# Reading a nanobody interface on a plasmid stabilization protein

This nanobody covers a stretch of helical surface and an adjoining strand on its target, a plasmid stabilization protein from Pseudomonadota. The surface mixes hydrophobic side chains with acidic and basic ones. Every structure and every reported effect here comes from computational prediction, not measurement.

Target sequence: MNYRIRFHPLVARDLDAIARWILDYAGPDAAARKLGEIEAAIATLKAMPHKGSLRDEIAPGLRAIPAGRKAVIAFVVDDDQREVLIYAVTYGGADWAMRSSARSR

Starting nanobody: EVQLVESGGGLVQPGRSLTLSCAASGFTLNIFGSGWYRQAPGKQRELVAAIRLGETTYADSVKGRFTISRDNAKNSIYLQMNSLRPEDTALYYCARQGQALDDRFDVWGQGTQVTVSS

Folding the sequences together gives this model.
């Protein structure tokens, strides 16, 4: 049974920043490819929500998975509601742990 | 500035086709839920088609005739409308689903009119 994906409100800003950075650096096709990789990685969490390493020291229940080479998706799983909440998406070594901690409080 | 701009509406005869376009600026469409709604005079706004995380949803009245698609490089979504009927006459809106936990659509275009008549 699939889990429903939800987004922390600030994830829109994460994705817009990633898209704008890649667009400026490498053009629209590269930006579209990276956003597609991020979308595909998030979509896998519908069927396999407990992927990734558990990082409770950063925030309770926090998990992270890669999306291609330079992107990280940080999320928590609510098994009672069968939901995954995406806390943050980072690219190029940006501090996903710090963002996730700030957004979990 | 977050903005959605629809285009492609017009007057067409029954059985013909139209393609609606929606260009987004100020935000990225490709991961958030987005879609098309329509409102006919005197009726409530209704969902026509939506796309989210690679999955598409259609109203029963348009299944098999309408197709939603997304072009990530152009930050745009489209609605291909085939076999148009007079009942499809409406103002068509592009909308984005909000990232808030309530899943509401929170950004709307101004709409593009589609009129199907002989």
């Amino acid at each position: 049974m699939n889990y429903r994906i939800r987004f922390h409100p600030l994830v829109a800003r994460d994705l817009d920043a990633i898209a704008r950075w890649i667009l400026d650096y490498a053009g629209p096709d590269a930006a579209a490819r990276k956003l597609g990789e991020i979308e595909a990685a998030i979509a896998t969490l519908k069927a396999m929500p407990h992927k990734g390493s558990l990082r409770d020291e950063i925030a309770p229940g926090l998990r992270a998975i890669p999306a291609g080479r330079k992107a990280v998706i940080a999320f928590v799983v609510d098994d009672d509601q069968r939901e995954v909440l995406i806390y943050a998406v980072t690219y190029g070594g940006a501090d996903w742990a710090m963002r996730s901690s700030a957004r979990s409080r | 500035e977050v903005q959605l701009v629809e285009s492609g509406g017009g007057l067409v005869q029954p059985g013909r086709s139209l393609t609606l376009s929606c260009a987004a600026s100020g935000f990225t469409l490709n991961i958030f839920g987005s879609g098309w709604y329509r409102q006919a005079p005197g009726k409530q706004r209704e969902l026509v088609a939506a796309i989210r995380l690679g999955e598409t949803t259609y109203a029963d009245s348009v299944k098999g005739r309408f197709t939603i698609s997304r072009d990530n490089a152009k930050n745009s979504i489209y609605l291909q409308m085939n076999s148009l009927r007079p009942e499809d006459t409406a103002l068509y809106y592009c909308a984005r689903q909000g990232q808030a936990l309530d899943d509401r659509f929170d950004v709307w275009g101004q709409g593009t009119q589609v009129t199907v008549s002989s």

Numbering runs sequentially along each chain and follows no antibody scheme. CDR1, CDR2 and CDR3 are the nanobody's binding loops. Each mutant is made from the best design so far, called the parent, and compared with it.

## 1. F32Y

The nanobody's Phe32, in CDR1, rests against target Ala12 and Leu15. Adding a hydroxyl with F32Y is expected to weaken binding, so Phe32 stays. The mutant cannot be placed reliably on the target, though a polar group may be unwelcome among these nonpolar neighbors.

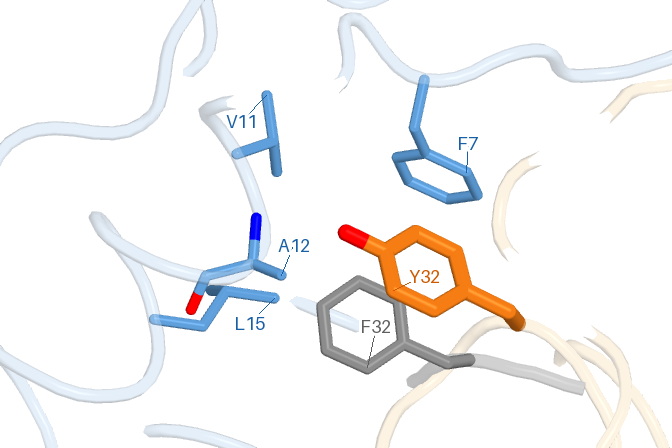
F32Y, with the old side chain in gray, the new one in orange, and target Phe7, Val11, Ala12 and Leu15 in blue. In every panel, a dashed line is a polar contact in that particular model; the discussion ignores those that don't recur across predictions.

## 2. I31T

Next door, Ile31 nestles among target Phe7, Leu15, Ile38 and Glu39. The I31T mutant is predicted to associate less readily than the parent and is dropped. Its position on the target is uncertain, but threonine is probably too small and polar for this spot.

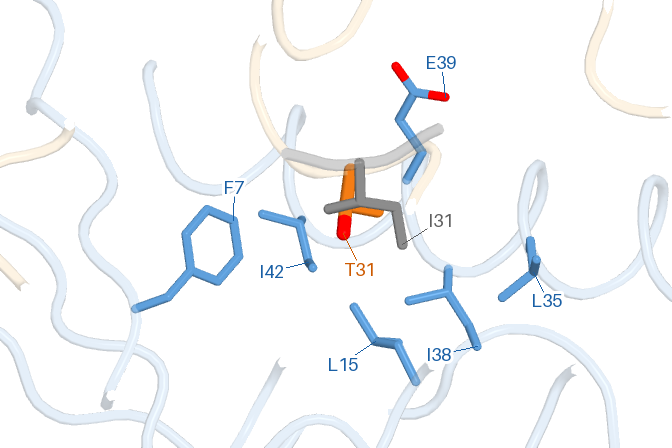
I31T among target Phe7, Leu15, Ile38 and Glu39.

## 3. F32L

F32L replaces the ring lying on target Ala12 and Leu15 with a branched aliphatic side chain. Judged against the parent, the mutant's modelled hold is firmer, and it becomes the new parent.

Leu32 keeps both contacts and adds target Phe7. Elsewhere, the nanobody's Thr28 reaches target Leu15, its Leu53 meets target Lys46, and its Arg96 forms a salt bridge with target Asp16. A more compact hydrophobic residue may let the whole interface settle closer.

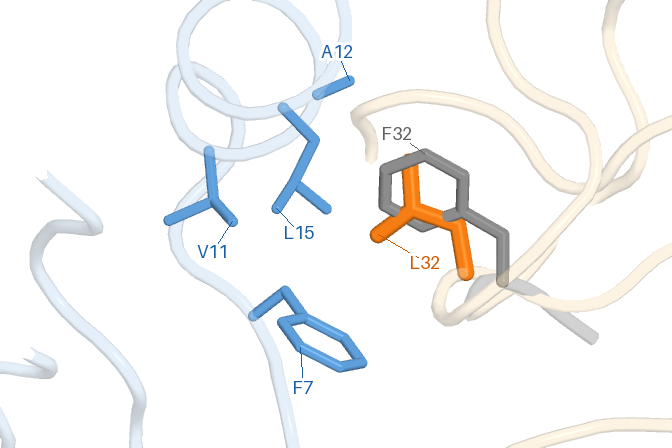
F32L beside target Phe7, Ala12 and Leu15.

## 4. R52E

Arg52, in CDR2, donates a hydrogen bond to the backbone of target Ile5. Reversing its charge with R52E is expected to weaken binding, and the parent stands. Glu52 only grazes Ile5, and the nanobody's Leu101 leaves target Pro9. Glutamate cannot donate that bond, and its charge may be poorly accommodated beside target Ile5 and Phe7.

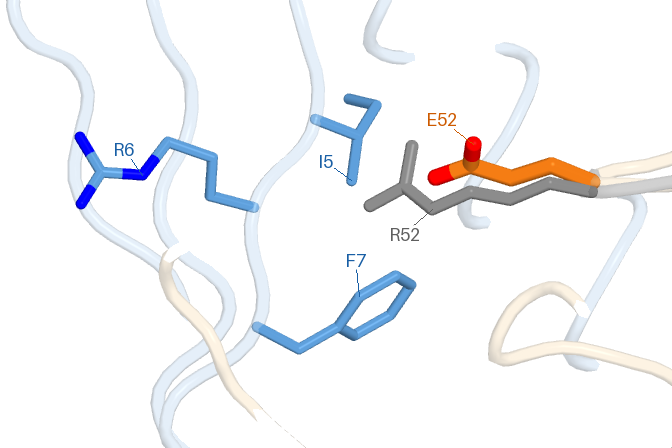
R52E alongside target Ile5, Arg6 and Phe7.

## 5. N30L

Asn30, a polar CDR1 residue, lies against target Leu35. The N30L mutant is predicted to associate more readily than the parent, so the mutation is carried forward. Leu30 touches the same partner, and the backbone of neighboring Ile31 gains a hydrogen bond to target Glu39. Leucine is probably a better match than an amide for this greasy contact.

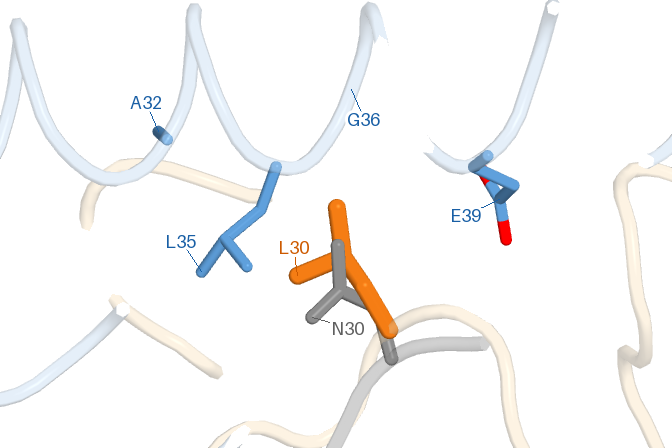
N30L near target Ala32, Leu35 and Glu39.

## 6. Q99S

Q99S shortens Gln99, a CDR3 residue that leans on target Pro9. The computed hold is neither firmer nor looser, and the parent is kept. Ser99 touches target Pro9 and Ala12 and hydrogen-bonds to their backbones and that of His8. Those bonds may only repay the cost of displacing water.

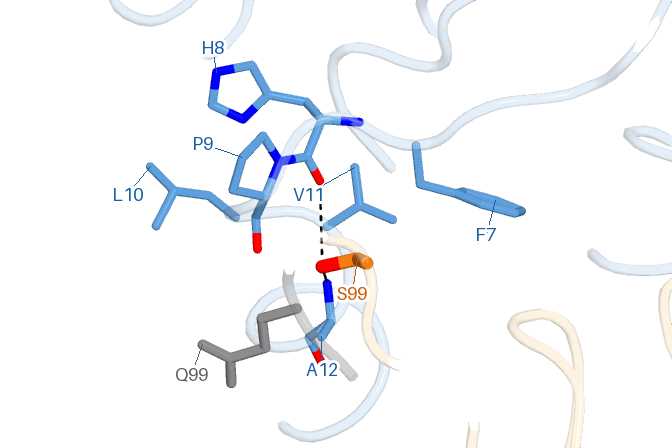
Q99S beside target His8, Pro9 and Ala12.

## 7. R52F

R52F puts an aromatic ring in place of the arginine bonded to target Ile5. It is expected to leave binding about as is, so Arg52 remains. Phe52 lies against target Ile5 and Phe7, while the nanobody's Leu53 loses its packing with Phe7 and Lys46. Unlike glutamate, phenylalanine seems to offer enough to offset what is lost.

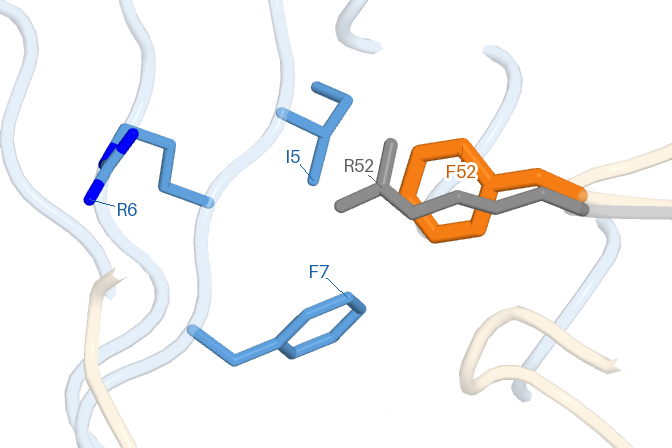
R52F alongside target Ile5, Arg6 and Phe7.

## 8. L32S

The nanobody's Leu32 sits among target Phe7, Ala12 and Leu15. The L32S mutant is predicted to associate far less readily than the parent and is discarded. Ser32 makes no lasting target contact, and the nanobody also loses backbone hydrogen bonds to target Glu39 and Lys46. Taken with the tyrosine and phenylalanine results, this suggests a site that needs filling with a moderately sized nonpolar group.

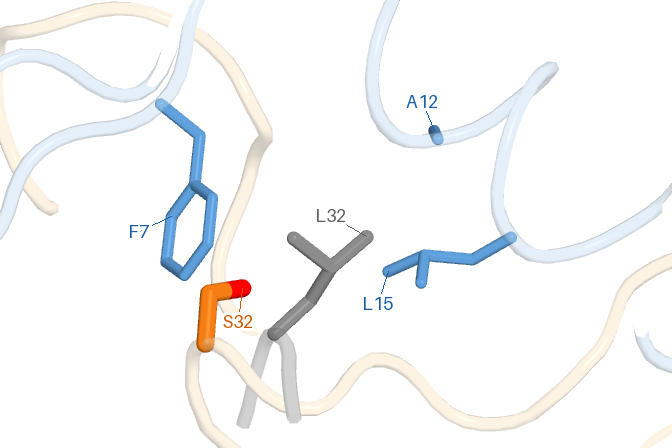
L32S beside target Phe7, Ala12 and Leu15.

## 9. L101G

Leu101, in CDR3, touches target Pro9 and makes a backbone hydrogen bond to target Arg6. L101G removes its side chain. The modelled grip is about the same, and the parent stays. Gly101 keeps neither contact, which suggests that they contribute little.

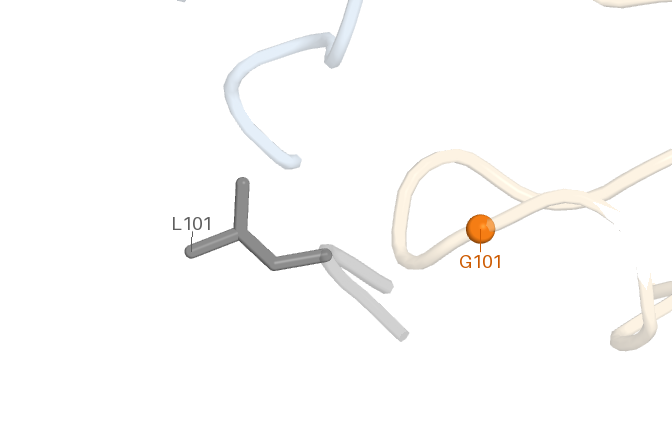
L101G, with the parent laid onto the new pose and no target residue close enough to draw.

## 10. D103K

Asp103, also in CDR3, has no consistent target partner in this parent. Flipping its charge with D103K is expected to make little difference to binding, and it is not adopted. Lys103 finds no partner either. The nanobody's Phe105 meets target Pro9 and Ala12 as its Leu101 leaves Pro9, possibly an even trade.

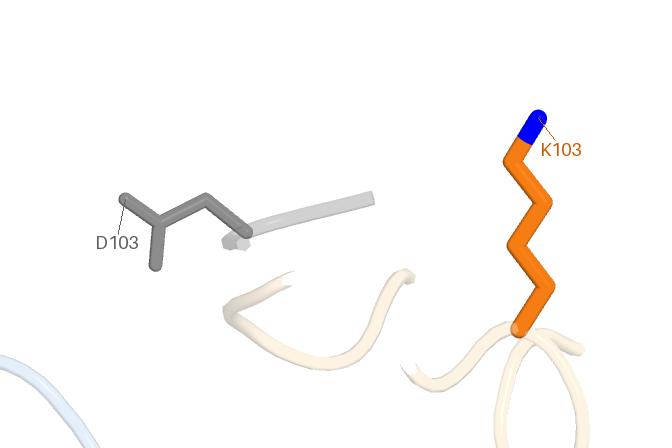
D103K, with the parent overlaid on the new pose and no target residue within drawing range.

## 11. D102G

The nanobody's Asp102 just brushes target Arg6. The D102G mutant is predicted to associate about as readily as the parent, which is retained. Gly102 has no stable target contact, and neighboring Leu101 again slips off target Pro9. This stretch of CDR3 appears to bear little load.

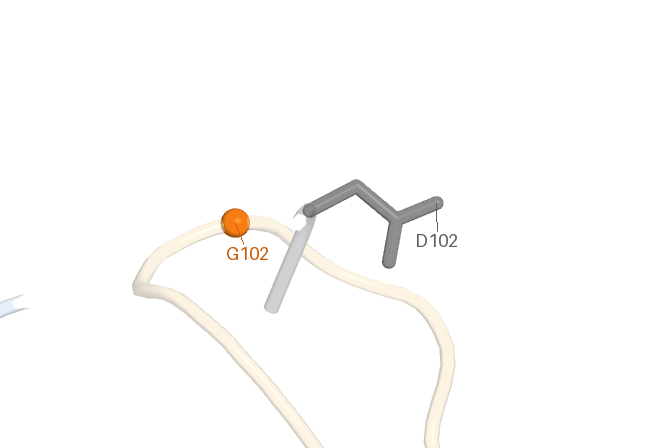
D102G, with the parent superimposed on the new pose and no target residue near enough to show.

## 12. I31N

I31N places an amide where CDR1's Ile31 contacts target Phe7, Leu15, Ile38 and Glu39. Judged against the parent, the predicted hold is far looser, so Ile31 stays. Asn31 touches only Glu39 and loses the backbone hydrogen bond to it. As with threonine, the likely problem is a polar side chain facing a hydrophobic patch.

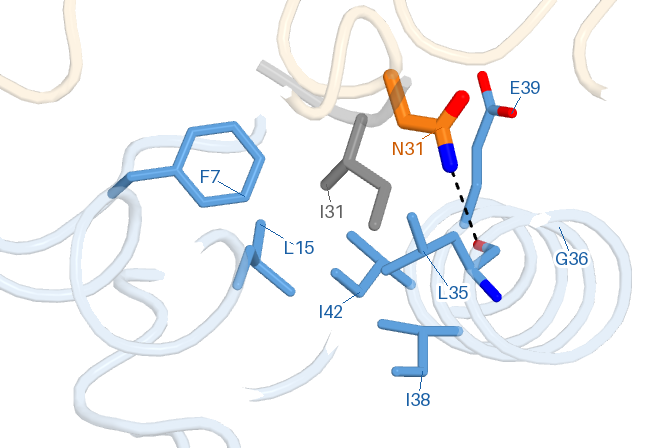
I31N among target Phe7, Leu15, Ile38 and Glu39.

## 13. L53N

Leu53, in CDR2, presses against target Ile5, Phe7, Ile42 and Lys46. L53N is expected to weaken binding greatly and is set aside. Asn53 retains only a backbone hydrogen bond to Lys46, and the nanobody's Ile31 and Arg52 lose their hydrogen bonds to the target. Asparagine is roughly leucine's shape, so lost hydrophobicity is the probable cause.

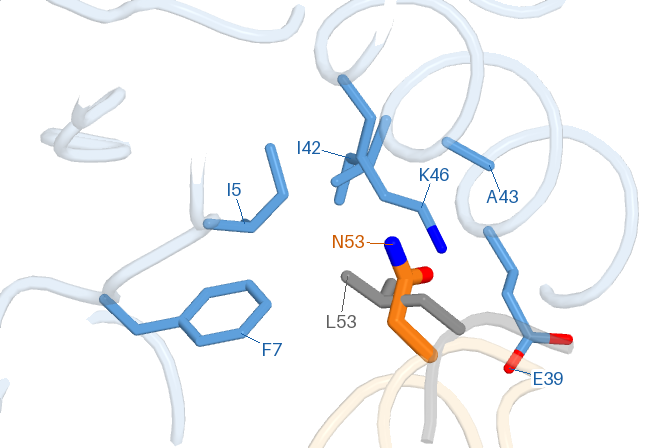
L53N near target Ile5, Phe7, Ile42 and Lys46.

## 14. G26R

Gly26, in CDR1, makes glancing contact with target Arg20. The G26R mutant is predicted to associate less readily than the parent and is not kept. Arg26 brings its positive charge close to Arg20, while the nanobody's Leu30 loses target Leu35 and its Ile31 loses target Phe7 and Ile38. Repulsion may be nudging the loop out of place.

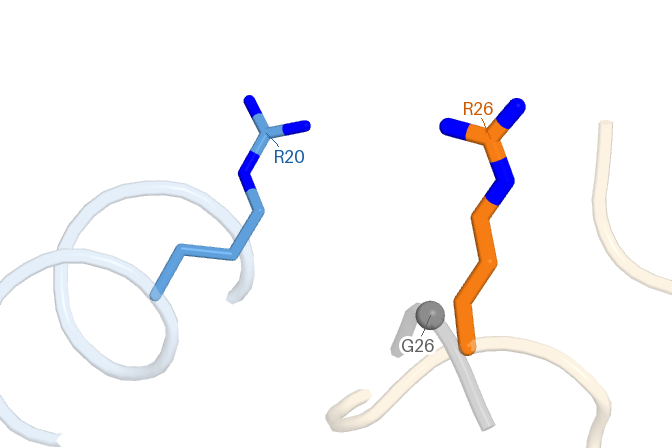
G26R next to target Arg20.

## 15. F27G

F27G strips the ring from Phe27, a CDR1 residue that only skims target Asp16. The computed hold is firmer, and this mutant becomes the parent.

Gly27 itself hardly touches target Asp16 and Ala19. However, the nanobody's Val2, Ile31 and Asn72 gain contacts with target Asp16, Leu35 and Ala32, respectively. Less bulk or a more flexible backbone may help the surrounding residues seat themselves.

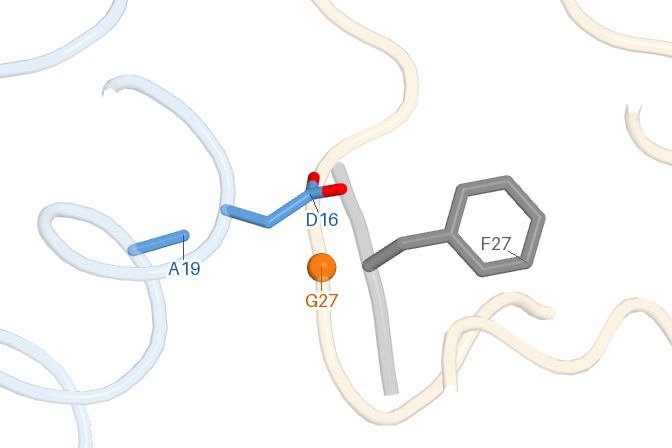
F27G near target Asp16 and Ala19.

## 16. L101K

The nanobody's Leu101 still contacts target Arg6 and Pro9. Introducing a charge with L101K is expected to leave binding much as it is, so the parent stands. Lys101 makes only faint contact with either residue. Like the glycine result, this points to a tolerant position.

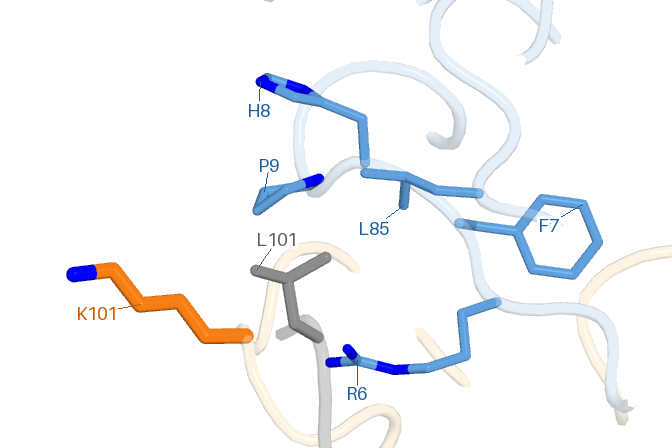
L101K near target Arg6, Pro9 and Leu85.

## 17. G26R alongside Gly27

G26R is now made in the parent carrying F27G, where Gly26 forms a backbone hydrogen bond to target Arg20. The mutant is predicted to associate about as readily as this parent and is not carried forward. Arg26 preserves the bond, and the nanobody's Leu30 and Ile31 keep their contacts. The adjacent glycine may let the loop keep the two positive charges apart, which would explain why one mutation fares differently in two parents.

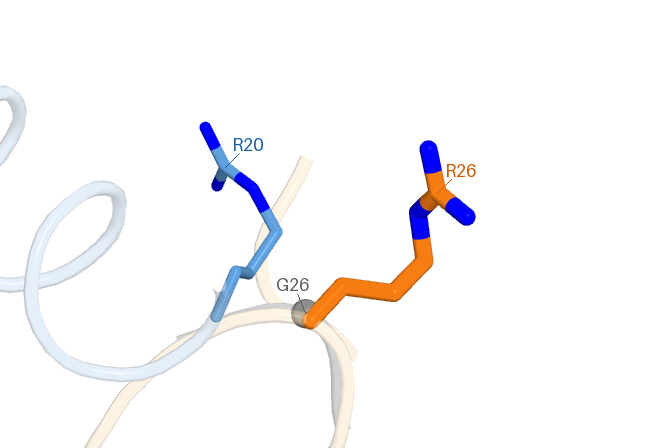
G26R in the Gly27 parent, next to target Arg20.

## What the target wants from a binder

The best design is N30L/F27G/F32L. It is predicted to bind far better than the starting nanobody, and its interface is modelled with confidence.

Final nanobody: EVQLVESGGGLVQPGRSLTLSCAASGGTLLILGSGWYRQAPGKQRELVAAIRLGETTYADSVKGRFTISRDNAKNSIYLQMNSLRPEDTALYYCARQGQALDDRFDVWGQGTQVTVSS

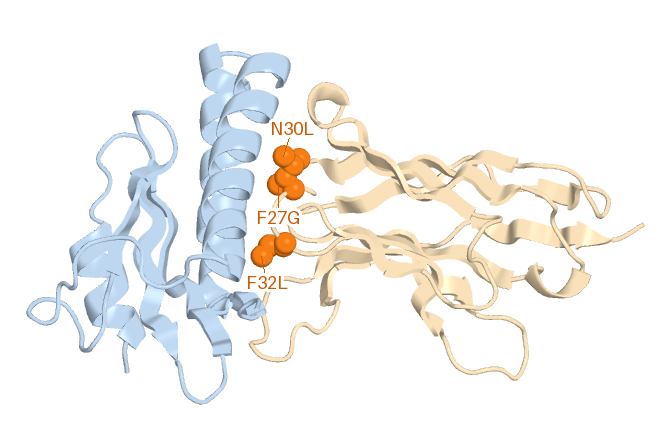
The final complex, with the target in pale blue, the nanobody in pale orange and the side chains changed by N30L/F27G/F32L as orange spheres.

The predictions favor an interface carried by aliphatic side chains in CDR1 and CDR2. The nanobody's Ile31, Leu32 and Leu53 converge on target Phe7 and cover the surrounding Ile5, Ala12, Leu15, Ile38 and Ile42. Leucine suits binder position 32 better than either aromatic tried, and a leucine at 30 extends the nonpolar surface over target Leu35. At binder position 27, glycine is favored over phenylalanine.

Binder position 52 accepts either arginine's hydrogen bond or phenylalanine's packing, and CDR3 positions 99 and 101 to 103 tolerate every change tried. The final model also shows salt bridges to target Arg4, Asp16, Arg20, Glu39 and Lys46, though no mutant isolates their value.

The predictions argue against glutamate at binder position 52, and against a positive charge at 26 when the loop holds it near target Arg20. Above all, they disfavor polar side chains at binder positions 31, 32 and 53, where the largest losses occur.